Biochemist: This site asks a binder to cover exposed hydrophobic side chains while satisfying the charged groups and bare backbone among them. The target is the (S)-ureidoglycine aminohydrolase cupin domain-containing protein of Candidatus Aquiluna sp. IMCC13023, possibly just one domain of it.

Target sequence: MNLYETDVTNITEIMAGPWKAIKVVDATPGETLEFSTDGEEHGVFVIEGSFVATIPDGSTFEFKKDMSMTLASGGAASVVAGPEGFKICQVTMRVD

Starting minibinder, 88 residues: SKERRKYLKELYEYFVEWEKIAKLYLEEGVKEAESKSGDLSFKIEGGNVYIENEKTGKRMRISEENLRKWYEVLSSVIDAIKKNYLSQ

Predicted structure:
């Protein structure tokens, strides 16, 4: 879900490559977001704050500023914003 | 993968040029400028900001509101891409 209205999705219509969307997403502390992919991949670049991602097998990973999370097609993650919330840049790429 | 790294490098280069145009427009009040990366050019023309694909001639106007929102984050996004995918 896009929680921030700085989405420049139309830029992908003129770019070369497999780009579907490029968005900036904000979350408040403790907010939960669900990510899942089908026919696409996500690259999530942490701009500010942090989050903890939980994948279906129960494993957890913490992501902070300047780190990135990659979600391949068919992947899923439940993300919980850290105590300062987060700001991320989410890029979505088609997978052929 | 190598393919993802290639696409992220291209994205990094686009954002670098995008940031230059945003700074010229938002901070310096420039009315005419152009910056290029790959097939894209980032332009200030007649006081408006555009992204144009030089191969197809398609262009998109970017509102000042959206440009300002991007400018707030571009430096951080550029750094994050560089640190995670280009410095390895």
């Amino acid at each position: 879900m896009n929680l921030y209205e700085t989405d420049v999705t139309n830029i992908t219509e003129i770019m070369a490559g497999p780009w579907k969307a490029i968005k900036v997403v904000d979350a408040t502390p403790g907010e939960t977001l669900e990510f899942s992919t089908d026919g696409e991949e996500h690259g999530v670049f942490v701009i500010e704050g942090s989050f903890v991602a939980t994948i279906p097998d129960g494993s957890t990973f913490e992501f902070k500023k300047d780190m990135s999370m990659t979600l391949a097609s068919g992947g899923a993650a439940s993300v919980v914003a850290g105590p300062e919330g987060f700001k991320i840049c989410q890029v979505t790429m088609r997978v052929d | 993968s190598k393919e993802r790294r290639k696409y992220l490098k291209e994205l990094y280069e686009y954002f670098v040029e995008w940031e230059k145009i945003a700074k010229l427009y938002l901070e310096e009040g420039v009315k005419e400028a152009e910056s290029k990366s790959g097939d894209l050019s980032f332009k200030i023309e007649g006081g408006n900001v555009y992204i144009e694909n030089e191969k197809t001639g398609k262009r998109m106007r970017i509102s000042e509101e959206n440009l300002r929102k991007w400018y707030e984050v571009l430096s951080s996004v550029i750094d994050a891409i560089k640190k995670n995918y280009l410095s390895q």

How do they meet?

Structural biologist: Every structure and effect on binding here is computed, not measured. The binder's two helices cover target Trp19, Ile22, Phe45 and Ile47, while its strands meet target Ile14. Each mutant is built on, and compared with, the best design so far, called the reference.

Biochemist: Does L11F/N84M improve complementarity at the interface?

Structural biologist: No, predicted binding worsens. In the binder's first helix, Phe11 adds target Met15 and Val91 to leucine's contacts. In the second, Met84 reaches target Phe45 but gives up asparagine's hydrogen bonds to Ser68 and the Asp66 backbone. That polar loss may outweigh the added packing, though either edit could be responsible.

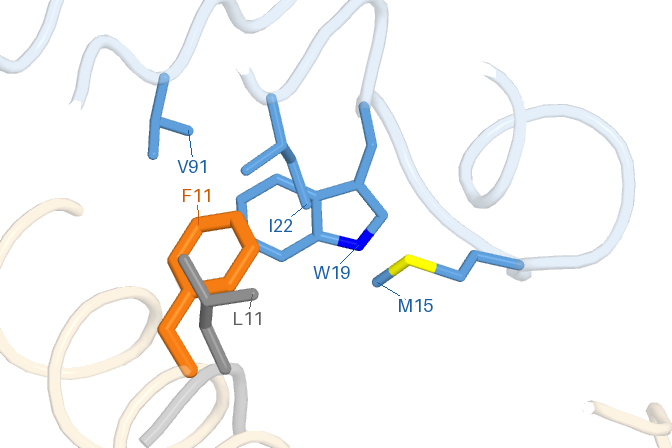
L11F beside target Met15, Trp19, Ile22 and Val91, with the old side chain gray, the new one orange and target residues blue. Dashes in these pictures mark polar contacts in a single prediction; the text counts only contacts that most of the models share.

Biochemist: Is L8Y/L40M tolerated without loss of affinity?

Structural biologist: Yes, and modelled affinity even improves, so this becomes the reference. Binder Leu8, in the first helix, touches only target Phe45, whereas tyrosine also reaches Trp19 and Val91. On the binder's second strand, Met40 keeps target Ile14 and adds Met15. Both longer side chains plausibly bury more hydrophobic surface.

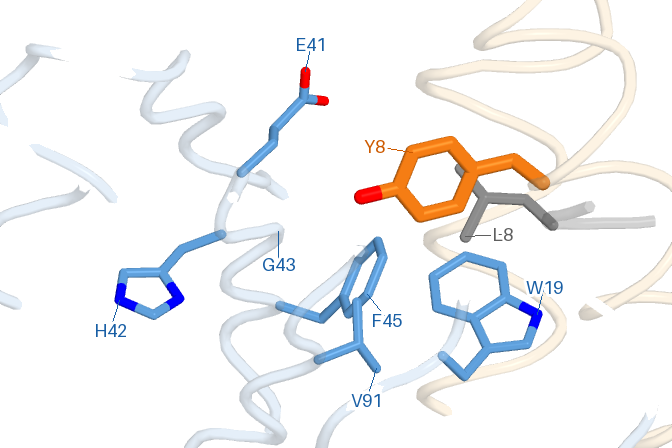
L8Y beside target Trp19, Phe45 and Val91.

Biochemist: Is binding preserved, improved or reduced following F15Y?

Structural biologist: Reduced, in the prediction. Either ring at this first-helix position rests against target Ile22. The hydroxyl may be awkward to bury, but the contacts offer no clear explanation.

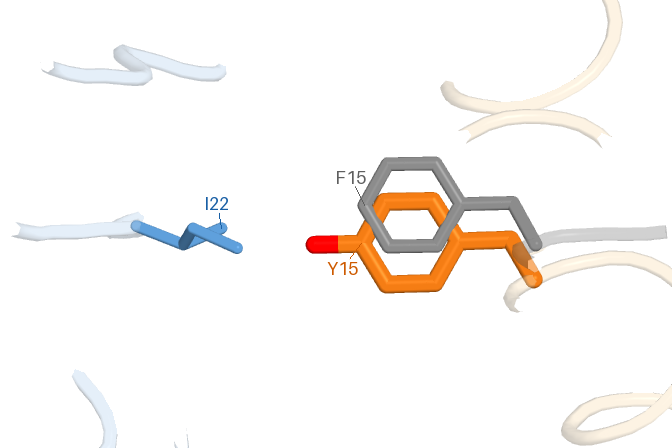
F15Y beside target Ile22.

Biochemist: If Y8T/N84P goes into the binder, is the complex more or less stable?

Structural biologist: Less stable, as computed. Binder Thr8 loses target Phe45 and Val91 and only grazes Trp19. Binder Pro84 loses the hydrogen bond to the target's Asp66 backbone, and proline may also distort the helix.

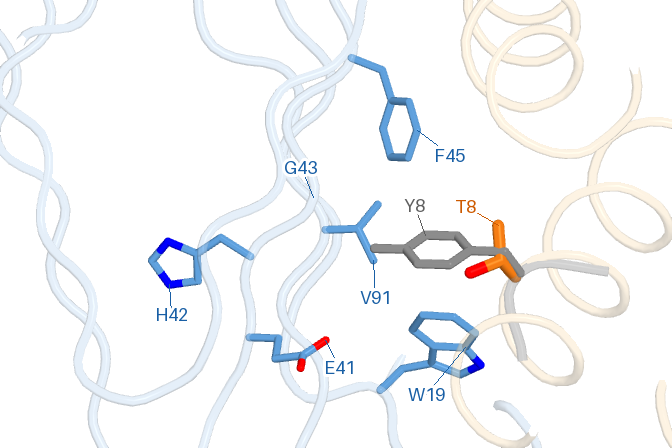
Y8T beside target Trp19, Phe45 and Val91.

Biochemist: Say whether V77K raises binding.

Structural biologist: It doesn't; it lowers predicted binding. Val77, in the binder's second helix, lies against target Ile47 and Cys89, and lysine keeps only Cys89. A charge probably suits this nonpolar patch poorly.

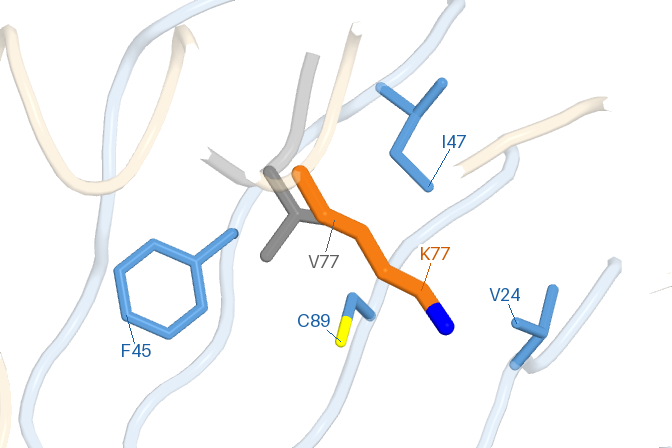
V77K beside target Val24, Phe45, Ile47 and Cys89.

Biochemist: Does binding get worse or better with F15V/N48P?

Structural biologist: Most likely neither, by the prediction, so the reference stays. Binder Val15 scarcely reaches target Ile22, which phenylalanine contacts, though new contacts elsewhere may compensate. Position 48, on the binder's third strand, has no consistent contact with the target as either residue.

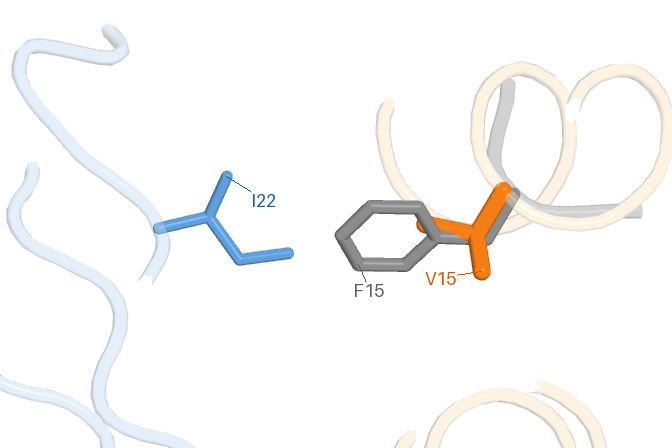
F15V beside target Ile22.

Biochemist: Does Y7K/M40Q make the interface more complementary?

Structural biologist: Yes, predicted binding improves greatly, and both edits enter the reference. Lys7, in the binder's first helix, meets target Pro18, Trp19 and Met93 just as tyrosine does. Binder Gln40 lies along target Met15 and Ala16 and hydrogen-bonds to the backbone of Ile14 and Ala16. Its amide appears to satisfy backbone groups that methionine merely covers, although this pair alone cannot apportion the gain.

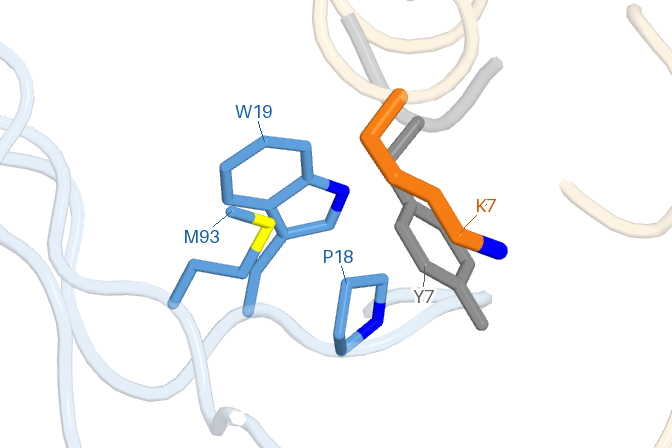
Y7K beside target Pro18, Trp19 and Met93.

Biochemist: Can the binder take N53H/K82S without losing affinity?

Structural biologist: Yes, expected affinity is about unchanged, and neither edit is kept. On the binder's third strand, His53 stays against target Glu13, Ile14 and Ala16 but lacks asparagine's hydrogen bonds to the Glu13 and Met15 backbone. New hydrogen bonds from binder Lys7 and Tyr8 may offset that. Binder position 82 makes no lasting contact either way.

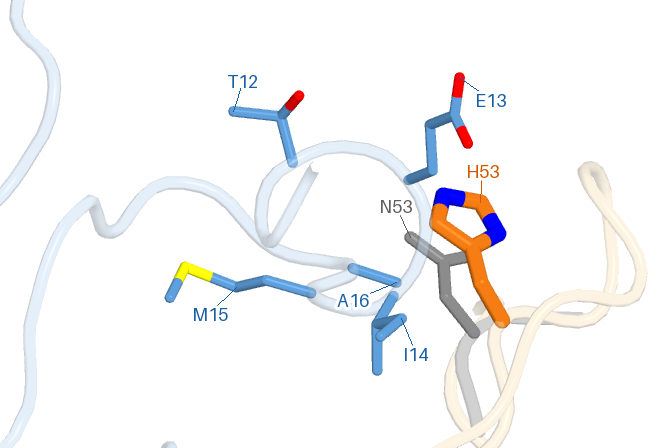
N53H beside target Glu13, Ile14, Met15 and Ala16.

Biochemist: Does M60W preserve, improve or reduce binding?

Structural biologist: It reduces modelled binding. On the binder's fourth strand, tryptophan keeps methionine's contacts with target Val8 and Ile14, adds Thr6 and hydrogen-bonds to Asp7. However, binder Asn53 loses its bond to the target's Met15 backbone, so the bulky ring may disturb its neighbours.

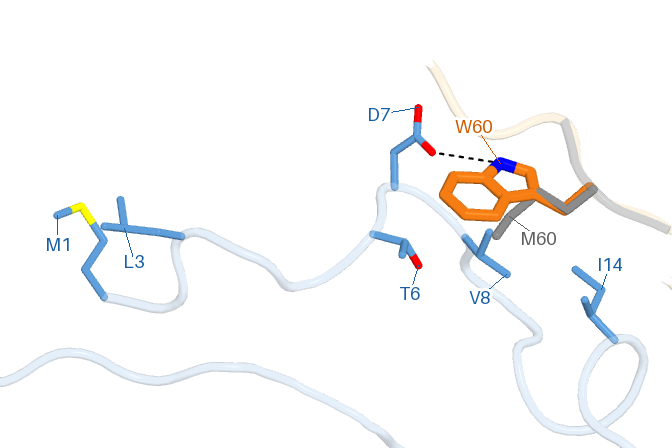
M60W beside target Thr6, Asp7, Val8 and Ile14.

Biochemist: With Q40I, is the complex more or less stable?

Structural biologist: Far less stable, the prediction says. Isoleucine touches only target Ile14 and cannot make glutamine's hydrogen bonds to the Ile14 and Ala16 backbone. As a lone edit, this suggests that the amide's reach and polarity matter.

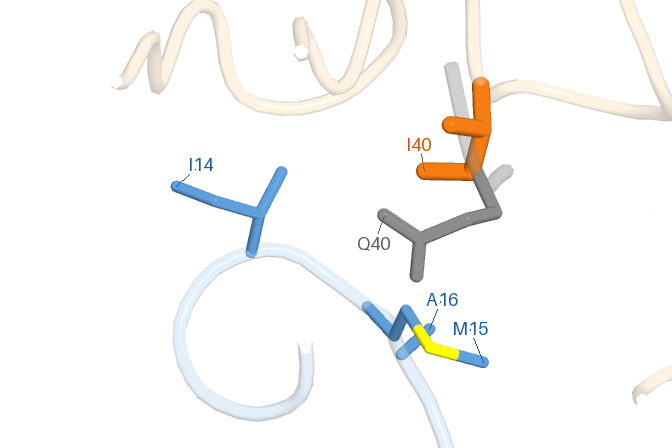
Q40I beside target Ile14, Met15 and Ala16.

Biochemist: Say whether Q40A strengthens binding.

Structural biologist: It doesn't; computed binding falls. Alanine loses the same hydrogen bonds and only brushes target Ile14 and Met15, and the binder shifts position. The penalty is milder than with isoleucine, perhaps because a small side chain leaves the backbone more accessible to water.

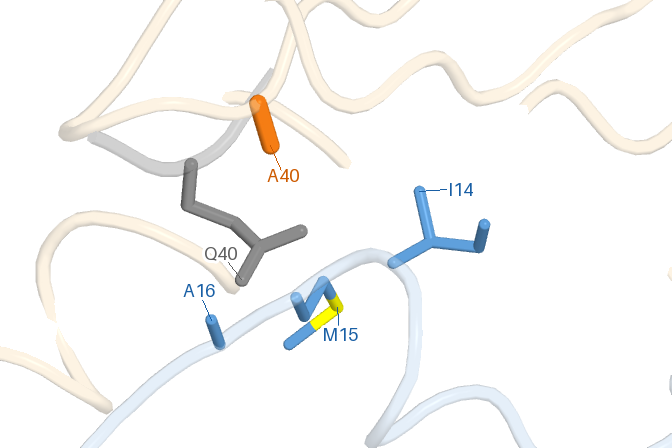
Q40A beside target Ile14, Met15 and Ala16.

Biochemist: Is binding worse or better with K7Y/I81L?

Structural biologist: Worse, most likely, as modelled. Binder Tyr7 keeps target Pro18, Trp19 and Met93, and Leu81 in the second helix meets target Phe45 as isoleucine does. These contacts don't explain the drop, and either edit could cause it.

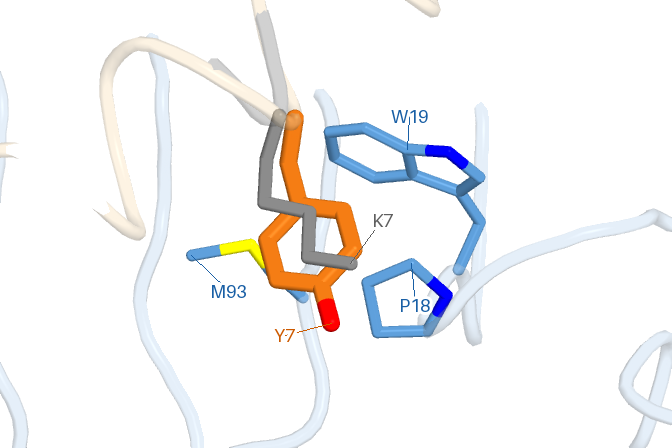
K7Y beside target Pro18, Trp19 and Met93.

Biochemist: Does L11M/N53R improve the fit to the target?

Structural biologist: No, binding is predicted to worsen. Binder Met11 adds target Phe45 and Met93, but binder Lys7 and Tyr8 both lose target Trp19, which may reflect crowding. Binder Arg53 still bonds to target backbone, at Thr12 and Met15 rather than Glu13 and Met15, while covering less of that stretch.

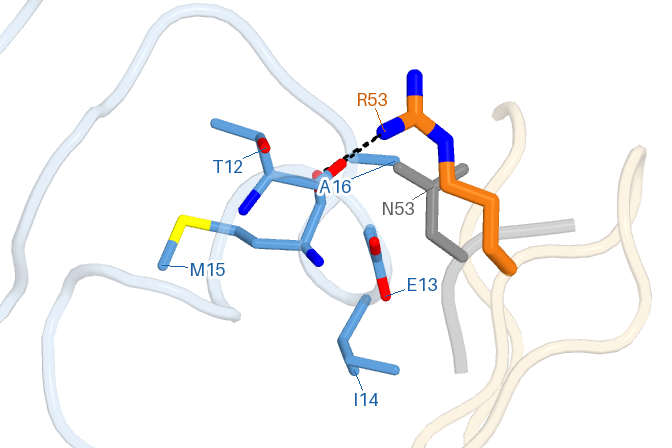
N53R beside target Thr12 through Ala16.

Biochemist: Is Y8F/S76F tolerated with affinity intact?

Structural biologist: No, much of the predicted affinity is lost. Lacking the hydroxyl, binder Phe8 loses tyrosine's hydrogen bond to the target's Gly43 backbone, and it trades Trp19 and Val91 for Met93. In the binder's second helix, Phe76 extends beyond serine's contact with target Ile47 to Val46 and Lys65. The missing hydroxyl or the added bulk could be at fault.

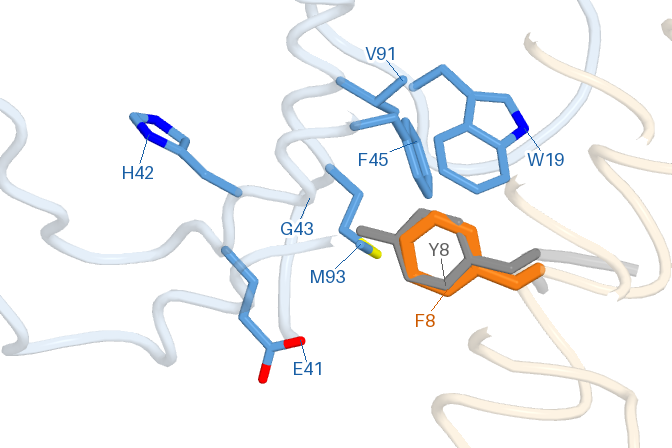
Y8F beside target Trp19, Gly43, Phe45, Val91 and Met93.

Biochemist: After Y8L/Q40L, is binding preserved, improved or reduced?

Structural biologist: Sharply reduced, as computed. Both positions return to their starting leucines. Binder Leu8 keeps only target Phe45, and binder Leu40 only target Met15. Neither side chain can hydrogen-bond, which suggests that hydrophobic contact alone serves this pair poorly.

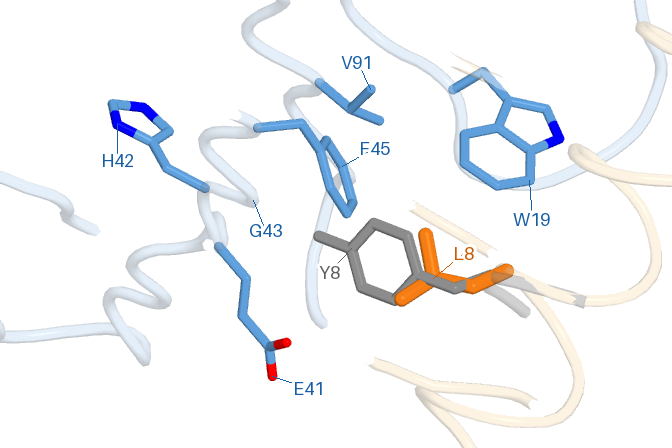
Y8L beside target Trp19, Gly43, Phe45 and Val91.

Biochemist: If A80N goes in, is the complex more or less stable?

Structural biologist: More stable, in the prediction, and this becomes the reference. In the binder's second helix, Asn80 retains alanine's contact with target Phe45 and adds a hydrogen bond to the Met67 backbone. Binder Tyr8 also gains a bond to target Glu41, and binder Tyr14 to the target's Ala16 backbone. The amide seems to add a polar anchor while still covering the ring.

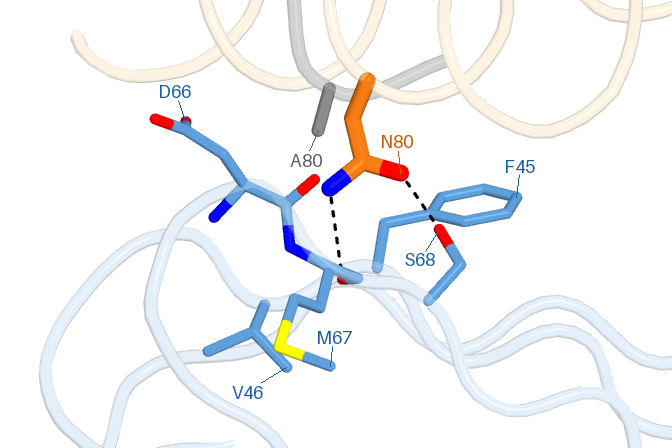
A80N beside target Phe45, Asp66, Met67 and Ser68.

Biochemist: Tell me whether N53L/Y85N raises binding.

Structural biologist: It doesn't; it lowers expected binding greatly. Binder Leu53 retains contact with target Ile14 but loses Ala16 and the backbone hydrogen bonds. Tyr85, in the binder's second helix, covers target Phe45 and Ser68 and hydrogen-bonds to Thr70, whereas the shorter asparagine holds no steady contact. Both losses may contribute.

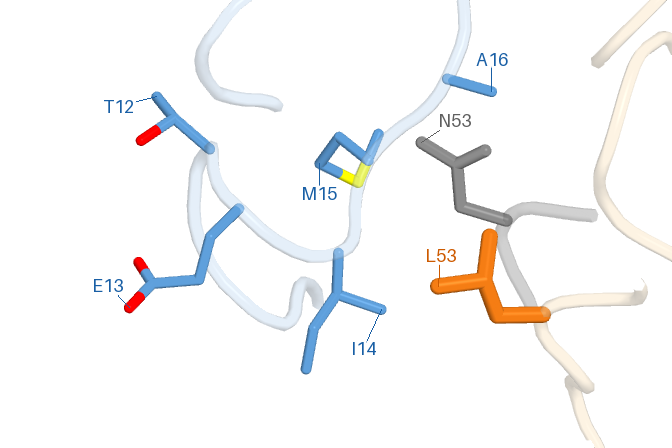
N53L beside target Ile14, Met15 and Ala16.

Biochemist: Can you tell me whether binding gets worse or better with N53D/M60I?

Structural biologist: Much worse, most likely, by the prediction. Binder Asp53 also loses the hydrogen bonds to target backbone. Its side chain cannot donate one, and its charge may be unwelcome near target Glu13. Binder Ile60 keeps target Ile14 but exchanges Val8 for Asn10 and Ile11, so it may share the blame.

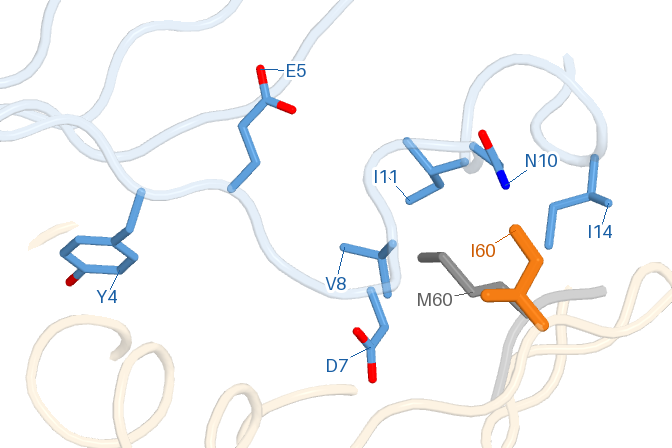
M60I beside target Val8, Asn10, Ile11 and Ile14.

Biochemist: Does L11W/W70M improve complementarity?

Structural biologist: No, modelled binding worsens greatly. Trp70, in the binder's second helix, spans target Leu3, Ile22, Lys23, Val24 and Cys89, and methionine keeps only Leu3 and Ile22. Binder Trp11 adds target Gly43 and Met93, but the salt bridge from binder Arg4 to target Glu41 disappears. One site may be underfilled and the other overfilled.

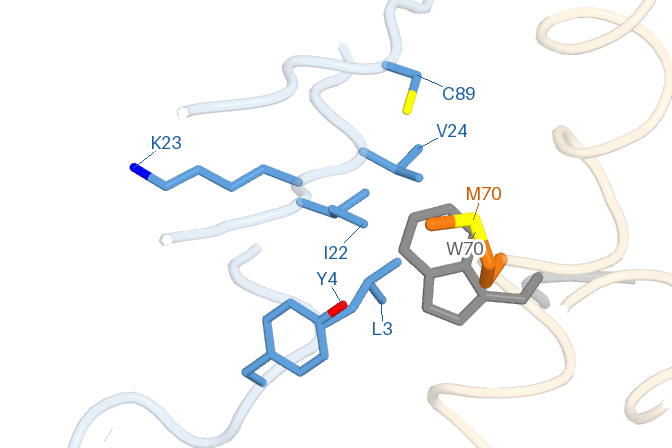
W70M beside target Leu3, Ile22, Lys23, Val24 and Cys89.

Biochemist: Which design is best overall?

Structural biologist: The one carrying Y7K/L8Y/L40Q/A80N relative to the start. It is predicted to bind far better than the starting design, with a confidently modelled interface.

Final sequence: SKERRKKYKELYEYFVEWEKIAKLYLEEGVKEAESKSGDQSFKIEGGNVYIENEKTGKRMRISEENLRKWYEVLSSVIDNIKKNYLSQ

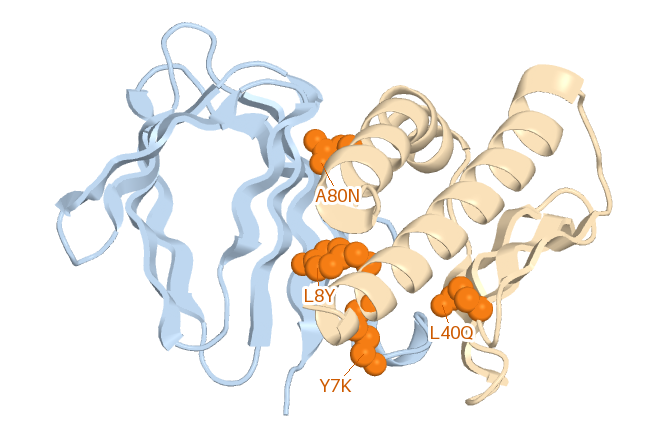
The final complex, with the target pale blue, the binder pale orange and side chains that differ from the start as orange spheres.

Biochemist: So what does this target want from a binder?

Structural biologist: The predictions favor hydrophobic coverage combined with hydrogen bonds to exposed target backbone. The clearest evidence, from single edits, supports amides at two binder positions: Gln40 against target Ile14 and Ala16, and Asn80 against target Met67. Single edits also favor binder Val77 over lysine, Phe15 over tyrosine and Met60 over tryptophan.

Paired edits, less decisively, favor tyrosines that both pack and hydrogen-bond at binder positions 8 and 85, a broad aromatic at 70, a modestly sized leucine at 11, and asparagine at 53 and 84, though histidine appears tolerable at 53. Binder Lys7 is retained, but its own contribution is unresolved.

The predictions argue against replacing the backbone-binding amides with nonpolar side chains, putting charge against target Ile47 and Cys89, and adding bulk merely to touch more of the target.